Tuning an antibody Fv against a DUF1971 protein

The target is a DUF1971 domain-containing protein from Alphaproteobacteria, and the sequence used here may be just one of its domains.

Target sequence: MSDPDIQVSRAQPYRSTPIFDENSLPVALRERHDTKPGVWGLIRVLEGRLKLTILDPLYEAILEPDRPGVVIPQQPHFVTPIGAMKMQVDFYKEPPSTEP

The binder is an antibody Fv with a heavy chain (HC) and a light chain (LC). Residues are numbered sequentially along each chain, and binder residues carry the prefix HC or LC.

Starting design: VH: EVQLQESGPSLVKPSQTLSLTCSVTGDSIGNGGYSWIRKFPGNKLEYMGYILPSGDTGYHPSLKSRISITRDTSKNQYYLQLNSVTTEDTATYYCARGITSYWGQGTSVTVSS VL: DIVLTQSPATLSVTPGDSVSLSCRASQSVDSSLHWYQQKSHESPRLLIKYAKTLLSGIPSRFSGSGSGTDFTLSINSVETEDFGMYFCQQLYSRSFTFGGGTKLEIK

This is the structural model for those sequences.
């Protein structure tokens, strides 16, 4: 007797970066980096486009305001601005909820 | 079931270009990235580089001036070219899915005059 | 570039012995280190990801430990199918460097 329309609690971030643009995005985020064990990242694009490259399992995605990226704990990755953009990373201690 | 098969010449002369093919069956190469790795005599492994579905590549710095990895999605194949080979390039060459998650069988290449 | 040094180069043991294989990095790679096995006439097989995570289907007698610069692959009670080459690989830099390998052979 479960109701499939019942919404579950969404994960909450415990920390966020400043908002960065294509000039202020730190070199460390443009180079291979990862999160600590047990830490997920949600990469949100506020304006423009950002390329996310995941090195393991090895794929790429174009991030946009309605298309955030998720990085699982310890996953090696980097980001590359595609022209003018603004972005922010939210950090979670559990898998983040998807917006859609 | 995904399978990777390397093919190409087993003998190449010094100063020539080594050209190898990786044929992929059981999945589309448009779904992710693929790599080339080689194993020298004496069991030393070297990661050579990768290619992503977009055609973007990442190469080992020591090979950057001589290496080219390309793909043909219509044939579901990707390729290695290594220019100006020497006897030091004698090795077994492997293609792999991802960085090194799943390896092909390998193909032996000897560089000798 | 990050250099991985594996020791010993060769380890001769009798089935049933327990062994430890060392991989030392020239700089910290945090936990971004993988272990591979390559038996004669086979392609390398991934055993352990991120220093300690044993892949599905790999026997529990294999385990990994370490972080930073010093890493160990342990095999508790070696079986005859375990003989072959073992390699470590770092995924901390985009060169993805391998160690020189340890040959595990029957005494």
């Amino acid at each position: 007797m479960s109701d499939p329309d019942i919404q579950v609690s969404r994960a909450q971030p415990y920390r966020s970066t400043p908002i960065f643009d294509e000039n202020s995005l730190p070199v460390a985020l443009r180079e291979r980096h990862d999160t600590k064990p047990g830490v997920w990242g949600l990469i949100r694009v506020l304006e423009g486009r950002l390329k996310l490259t995941i090195l393991d399992p090895l794929y790429e995605a174009i991030l946009e305001p309605d298309r955030p990226g998720v990085v699982i704990p310890q996953q090696p990755h980097f980001v590359t601005p595609i022209g003018a953009m603004k972005m922010q990373v939210d950090f979670y201690k559990e898998p983040p909820s998807t917006e859609p | 079931e995904v399978q990777l098969q390397e093919s190409g010449p087993s003998l190449v002369k010094p100063s020539q270009t080594l050209s190898l093919t990786c044929s992929v069956t059981g999945d589309s190469i448009g779904n992710g990235g693929y790599s080339w790795i080689r194993k020298f005599p004496g069991n030393k492994l070297e990661y050579m580089g990768y290619i992503l579905p977009s055609g973007d590549t990442g190469y080992h710095p020591s090979l950057k001036s001589r290496i080219s990895i390309t793909r043909d999605t219509s044939k579901n194949q990707y390729y290695l070219q290594l220019n100006s080979v020497t006897t030091e390039d004698t090795a077994t060459y492997y293609c792999a899915r991802g960085i090194t998650s799943y390896w092909g069988q390998g193909t032996s290449v000897t560089v000798s005059s | 570039d990050i250099v991985l040094t594996q020791s010993p180069a060769t380890l001769s043991v009798t089935p049933g012995d327990s062994v430890s294989l060392s991989c030392r990095a020239s700089q910290s790679v945090d936990s971004s280190l993988h272990w591979y096995q390559q038996k004669s006439h086979e392609s390398p097989r991934l055993l352990i990801k991120y220093a300690k995570t044993l892949l599905s289907g790999i026997p529990s007698r294999f385990s990994g430990s370490g972080s930073g610069t010093d890493f160990t692959l342990s095999i508790n009670s070696v079986e005859t199918e375990d003989f072959g080459m073992y390699f470590c690989q770092q995924l901390y830099s985009r060169s993805f460097t391998f160690g020189g390998g340890t040959k595990l052979e029957i005494k």

The site combines the target's strand residues K51, T53, Y59, E60 and F78 with its loop residues R32, D34, L55, D56, L58, Q74 and P76, a mixture of charged and nonpolar surface. Every structure and binding outcome here comes from computation rather than experiment.

At the start, HC G33 forms a backbone-to-backbone hydrogen bond with target L58, and HC Y50, HC L52 and HC I99 gather around that leucine. HC S54 hydrogen-bonds to target E60, and HC D56 forms a salt bridge with target K51. LC K49 and LC Y50 engage target D56, while LC S32 and the backbones of LC L91 and LC Y92 hydrogen-bond to target R32. This design is the first lead.

Step 1 is HC Y34W, after which the binder is predicted to hold the target about as tightly as the current lead does. Both tyrosine and tryptophan at this CDR-H1 position only graze target L58, so the larger ring appears to add little useful surface. The tyrosine stays.

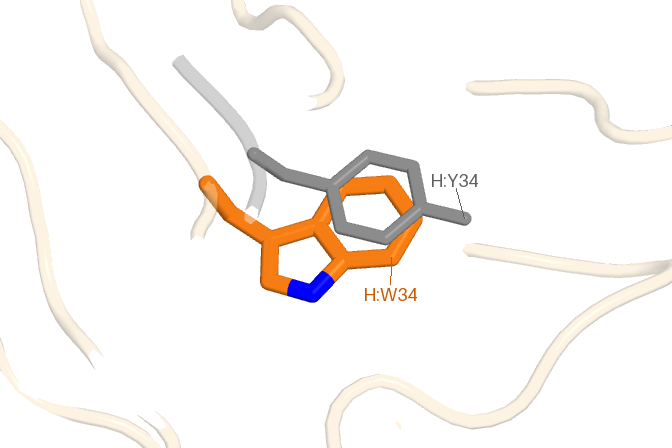
HC Y34W, with the old side chain in gray and the new one in orange; target residues, blue in these close-ups, are too distant to be drawn here. Only one of the repeated predictions is pictured each time, with dashes for its possible hydrogen bonds; some don't hold up in repeat predictions, and the text doesn't count them.

Step 2 combines HC S101D with LC S95K, and the variant performs better than the current lead in the model. In CDR-H3, HC S101 only brushes target D56, and the new aspartate puts a like charge near it, which would ordinarily be unfavorable. In CDR-L3, neither LC S95 nor LC K95 keeps a steady hold on the target. The contacts do not explain the gain, and neither change can be credited alone. Both are carried forward.

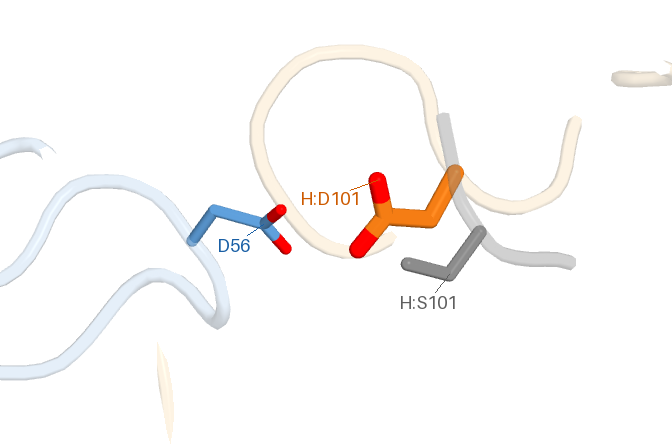
HC S101D, shown with target D56.

Step 3 is HC G98S, and predicted affinity is reduced. The CDR-H3 glycine makes only glancing contact with target L58, whereas serine hydrogen-bonds to that residue's backbone, and LC R94 gains contact with target L55. A new hydrogen bond is therefore no guarantee of improvement. The loop may need glycine's small size or conformational freedom, and the glycine is kept.

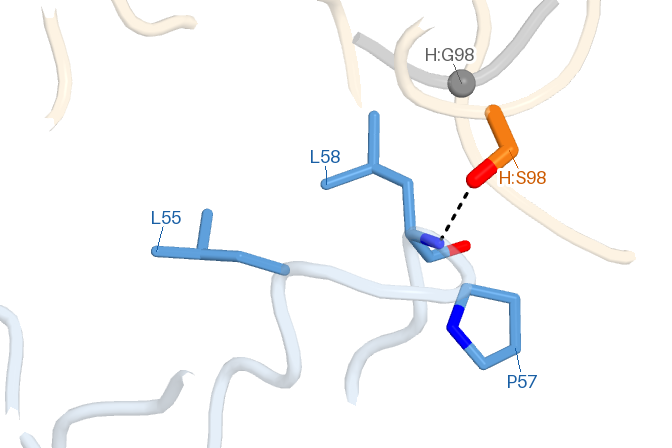
HC G98S, shown with target L55, P57 and L58.

Step 4 is LC S93T, and computed binding moves upward. Neither side chain at this CDR-L3 position makes lasting contact with the target, so no direct interaction accounts for the result. Threonine's small branch might steady a loop whose neighboring backbone binds target R32. The change joins the current lead.

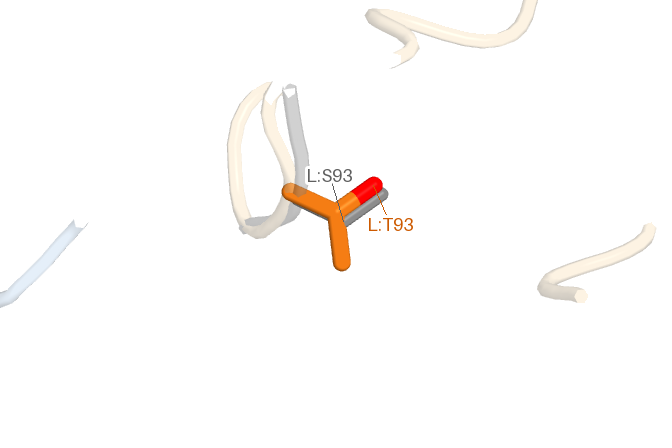
LC S93T, with no target residue near enough to draw.

For step 5, consider LC K49Y, which is predicted to worsen binding greatly. This framework lysine forms a salt bridge with target D56. With tyrosine in its place, the model cannot settle on a reliable complex, so there are no new contacts to read. Loss of the charge pair is a likely cause, though the ring's bulk could also matter. The lysine stays.

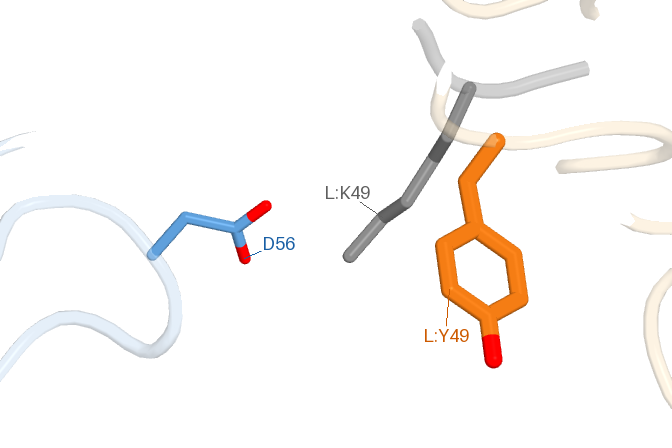
LC K49Y, shown with target D56.

In step 6, LC F96Y leaves the Fv a weaker predicted binder. Both rings lie at the end of CDR-L3 in light contact with target L55, and the variant gains a contact between HC Y50 and the same leucine. These contacts do not explain the decline, although an added hydroxyl may be poorly suited to nonpolar surroundings. Phenylalanine is retained.

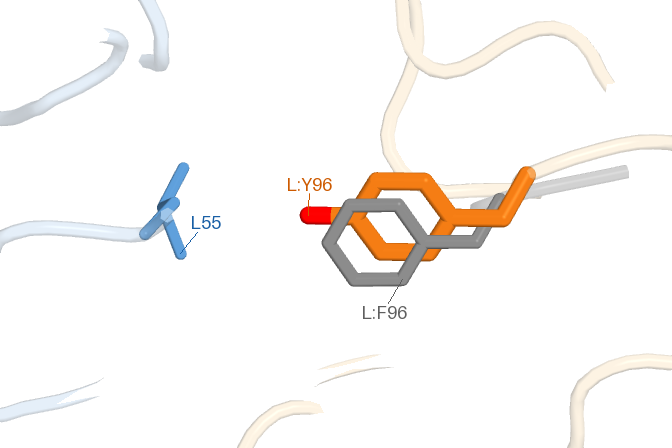
LC F96Y, shown with target L55.

Step 7 is HC L52W, following which the binder is expected to bind far less tightly. The CDR-H2 leucine nestles against target L58, Y59 and E60, while the tryptophan variant yields no trustworthy binding arrangement. An indole ring is plausibly too large for a space that leucine fits closely. The current lead stands.

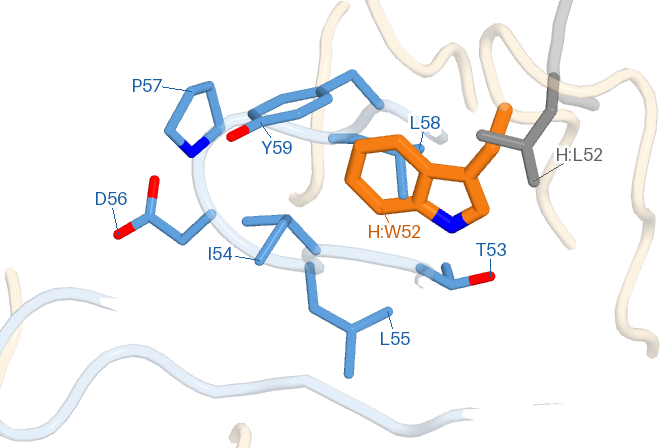
HC L52W overlaid on the current lead's pose, with target T53, L55, L58, Y59 and neighboring residues.

Step 8 tries HC L52I, and this variant performs far worse than the current lead in the prediction. Isoleucine still meets target L58 and E60 but no longer reaches Y59, and the adjacent HC P53 loses its contact with target E60. Elsewhere, HC Y50 gains contact with target L55, and LC D30 comes near the like charge of target D34. Isoleucine has the same size as leucine but branches closer to the backbone, which suggests that shape matters here as well as hydrophobicity. The change is dropped.

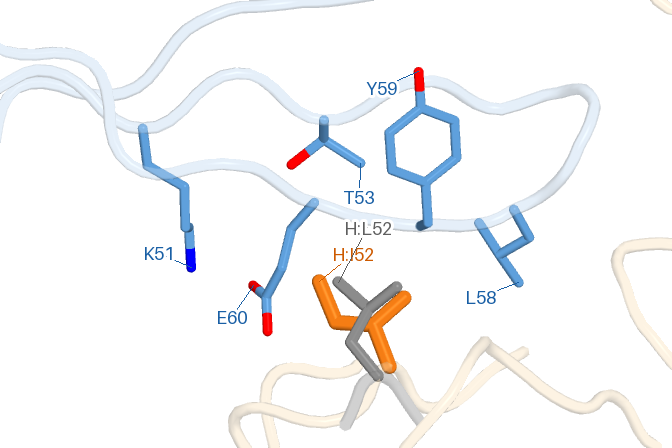
HC L52I, shown with target K51, T53, L58, Y59 and E60.

Step 9 is HC L52N, and modelled affinity is sharply reduced. Leucine's contacts with target L58, Y59 and E60 give way to a complex that cannot be placed with confidence. Asparagine branches much as leucine does, but it is polar. Taken together, the substitutions here imply a need for both leucine's shape and its nonpolar character, and leucine remains.

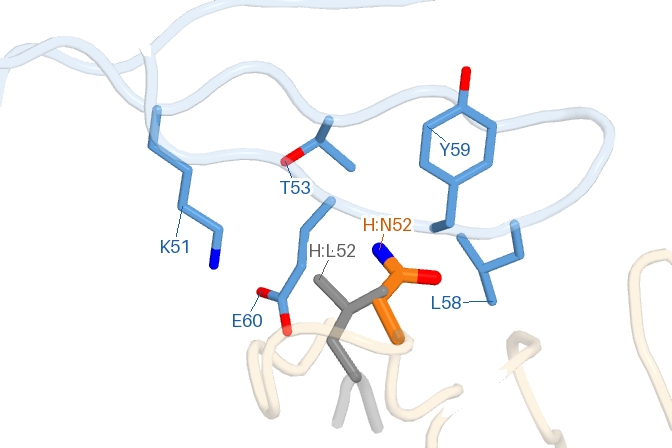
HC L52N overlaid on the current lead's pose, with target K51, T53, L58, Y59 and E60.

Step 10 is LC K49Q, and predicted binding turns steeply downward. The salt bridge with target D56 dwindles to a faint contact, and new packing between LC Y50 and that aspartate does not compensate. Glutamine is flexible and polar but neutral. Since it fares badly without tyrosine's bulk, the positive charge is probably what both replacements lack. The lysine is kept.

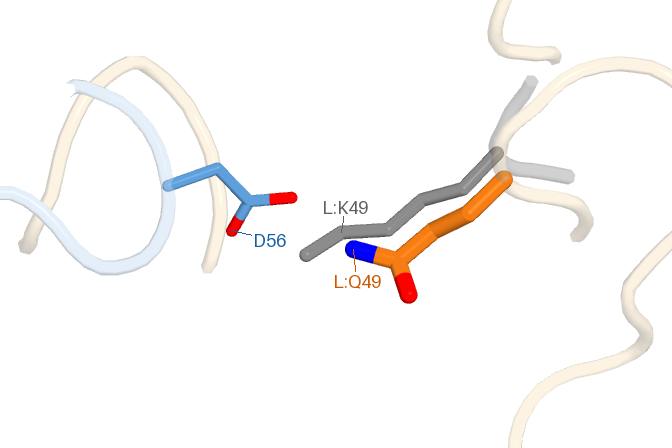
LC K49Q, shown with target D56.

For step 11, consider LC R94W, which worsens binding in the model. In the current lead, this CDR-L3 arginine rests against target F78, whereas tryptophan finds no consistent contact. Arginine's long, flexible chain may reach a surface that the rigid ring cannot. The arginine stays.

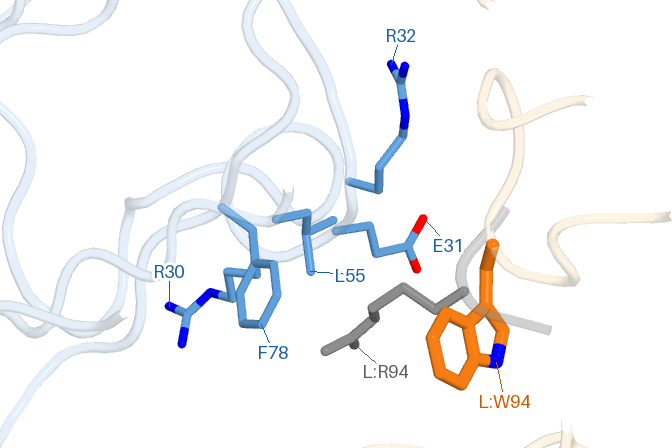
LC R94W, shown with target R30, E31, R32, L55 and F78.

In step 12, HC G58N makes the Fv a stronger predicted binder. Neither glycine nor asparagine at this CDR-H2 position holds the target directly, but contacts appear elsewhere: HC Y50 meets target L55, HC S54 hydrogen-bonds to target K51, and LC Y50 lies against target P76. The effect seems indirect, perhaps because replacing a flexible glycine settles the loop. The change is carried forward.

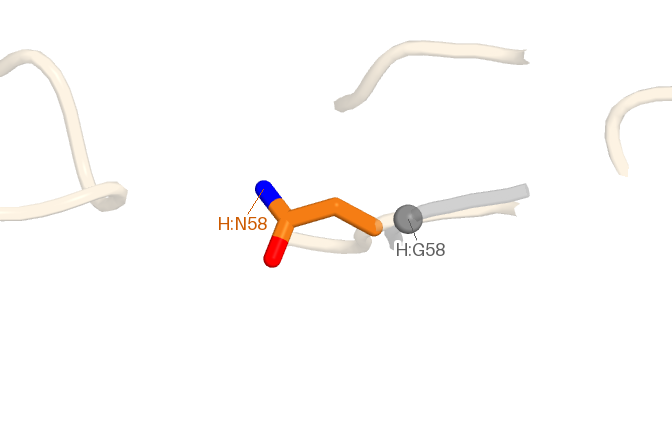
HC G58N, with no target residue close enough to appear.

Step 13 pairs HC G98F with LC Y92R, and the binder is expected to bind far less tightly than the current lead. Beforehand, HC G98 skims target L58 and the backbone of LC Y92 hydrogen-bonds to target R32. Afterward, no dependable complex emerges. Phenylalanine may crowd a position where even serine was unfavorable, and the new arginine may repel target R32, but the two effects cannot be separated. Neither change is kept.

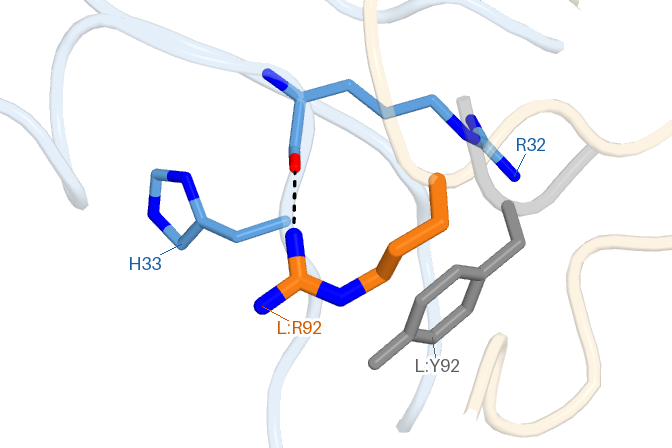
LC Y92R, shown with target R32 and H33.

Step 14 combines HC G33M with HC G98S, and the variant performs far worse in the model, which leaves its placement on the target uncertain. In the current lead, both glycines lie by target L58, with HC G33 in CDR-H1 bonded to it backbone to backbone. Methionine could obstruct that close approach. However, HC G98S was already unfavorable in an earlier lead, and HC G33M is not tested alone, so its share is unclear. Both glycines remain.

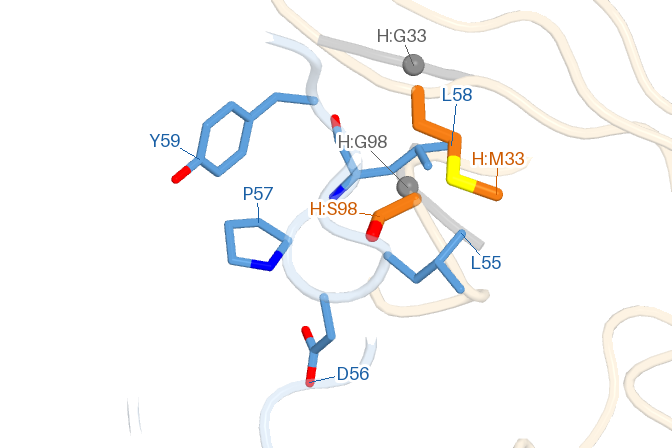
HC G33M and HC G98S overlaid on the current lead's pose, with target L55, D56, P57, L58 and Y59.

Step 15 is LC L91Y, and predicted affinity is essentially unchanged. Leucine and tyrosine at this CDR-L3 position make the same backbone hydrogen bond to target R32. That the interaction uses the main chain probably explains why the swap is tolerated. With nothing gained, the current lead keeps its leucine.

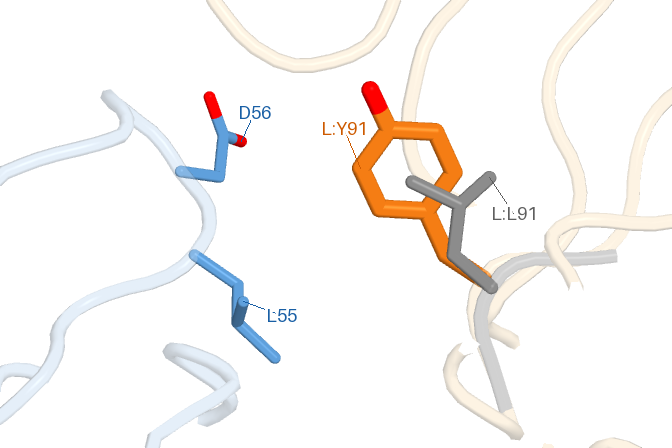
LC L91Y, shown with target L55 and D56.

Step 16 is LC R94Y, and computed binding moves downward. In the current lead, the arginine now lies against target R32, L55 and F78. Tyrosine keeps contact with target R32 and F78 and adds a hydrogen bond to the R32 backbone, but it loses L55. As with tryptophan, an aromatic ring seems to follow this surface less well than arginine, which is retained.

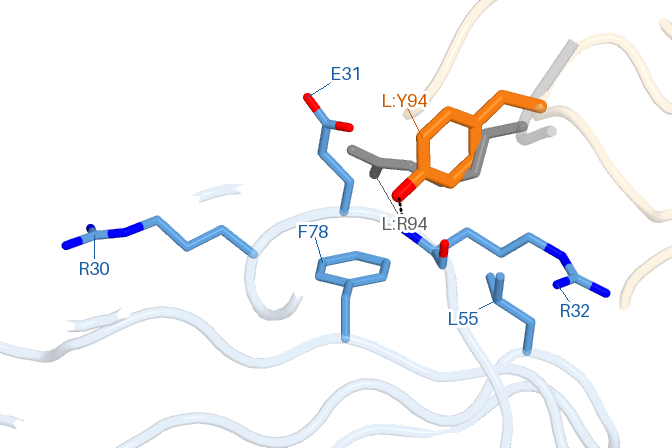
LC R94Y, shown with target R30, E31, R32, L55 and F78.

For step 17, consider LC T93Y, which is predicted to worsen binding. Threonine lightly brushes target R32, while tyrosine makes no stable contact. The backbone of LC Y92 also loses its hydrogen bond to target R32, LC R94 leaves target L55, and LC Y50 leaves target P76. Alongside the earlier gain from threonine, this suggests that the position helps arrange CDR-L3 and that a large ring disturbs it. The change is rejected.

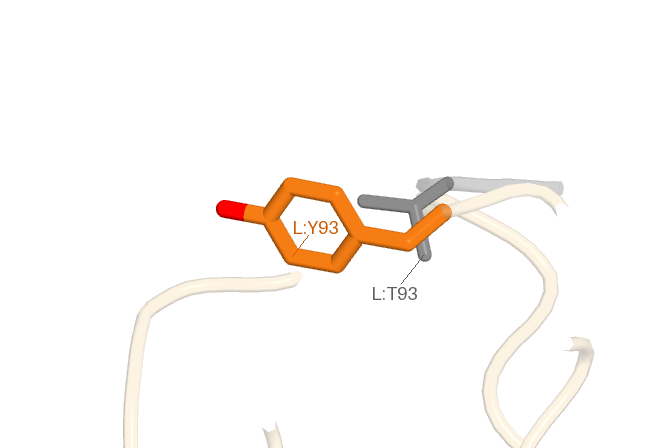
LC T93Y, with no target residue within drawing range.

The best design overall is the lead from step 12, carrying HC G58N, HC S101D, LC S93T and LC S95K. Its modelled interface is confident, and it is predicted to bind far better than the starting design.

Final design: VH: EVQLQESGPSLVKPSQTLSLTCSVTGDSIGNGGYSWIRKFPGNKLEYMGYILPSGDTNYHPSLKSRISITRDTSKNQYYLQLNSVTTEDTATYYCARGITDYWGQGTSVTVSS VL: DIVLTQSPATLSVTPGDSVSLSCRASQSVDSSLHWYQQKSHESPRLLIKYAKTLLSGIPSRFSGSGSGTDFTLSINSVETEDFGMYFCQQLYTRKFTFGGGTKLEIK

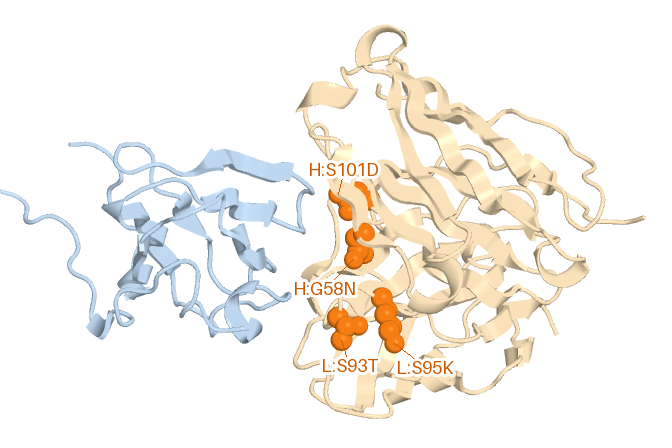
The whole final complex, with the target in pale blue, the binder in pale orange and side chains that differ from the start as orange spheres.

The predictions favor a binder that keeps leucine at HC 52 against target L58, Y59 and E60, and a positively charged lysine at LC 49 opposite target D56. They prefer arginine at LC 94 across target R32, L55 and F78, phenylalanine at LC 96 beside target L55, and glycine at HC 98 near target L58. The final model also retains the backbone hydrogen bonds from HC G33 to target L58 and from CDR-L3 to target R32, along with the polar contacts of CDR-H2 to target K51 and E60.

Around that core, the predicted gains come from positions with little direct contact: threonine at LC 93, asparagine at HC 58, and HC D101 with LC K95 as a pair. The predictions argue against removing the charge at LC 49, altering the shape or polarity of HC 52, placing large rings at LC 93 or LC 94, and giving up a good fit for an extra hydrogen bond.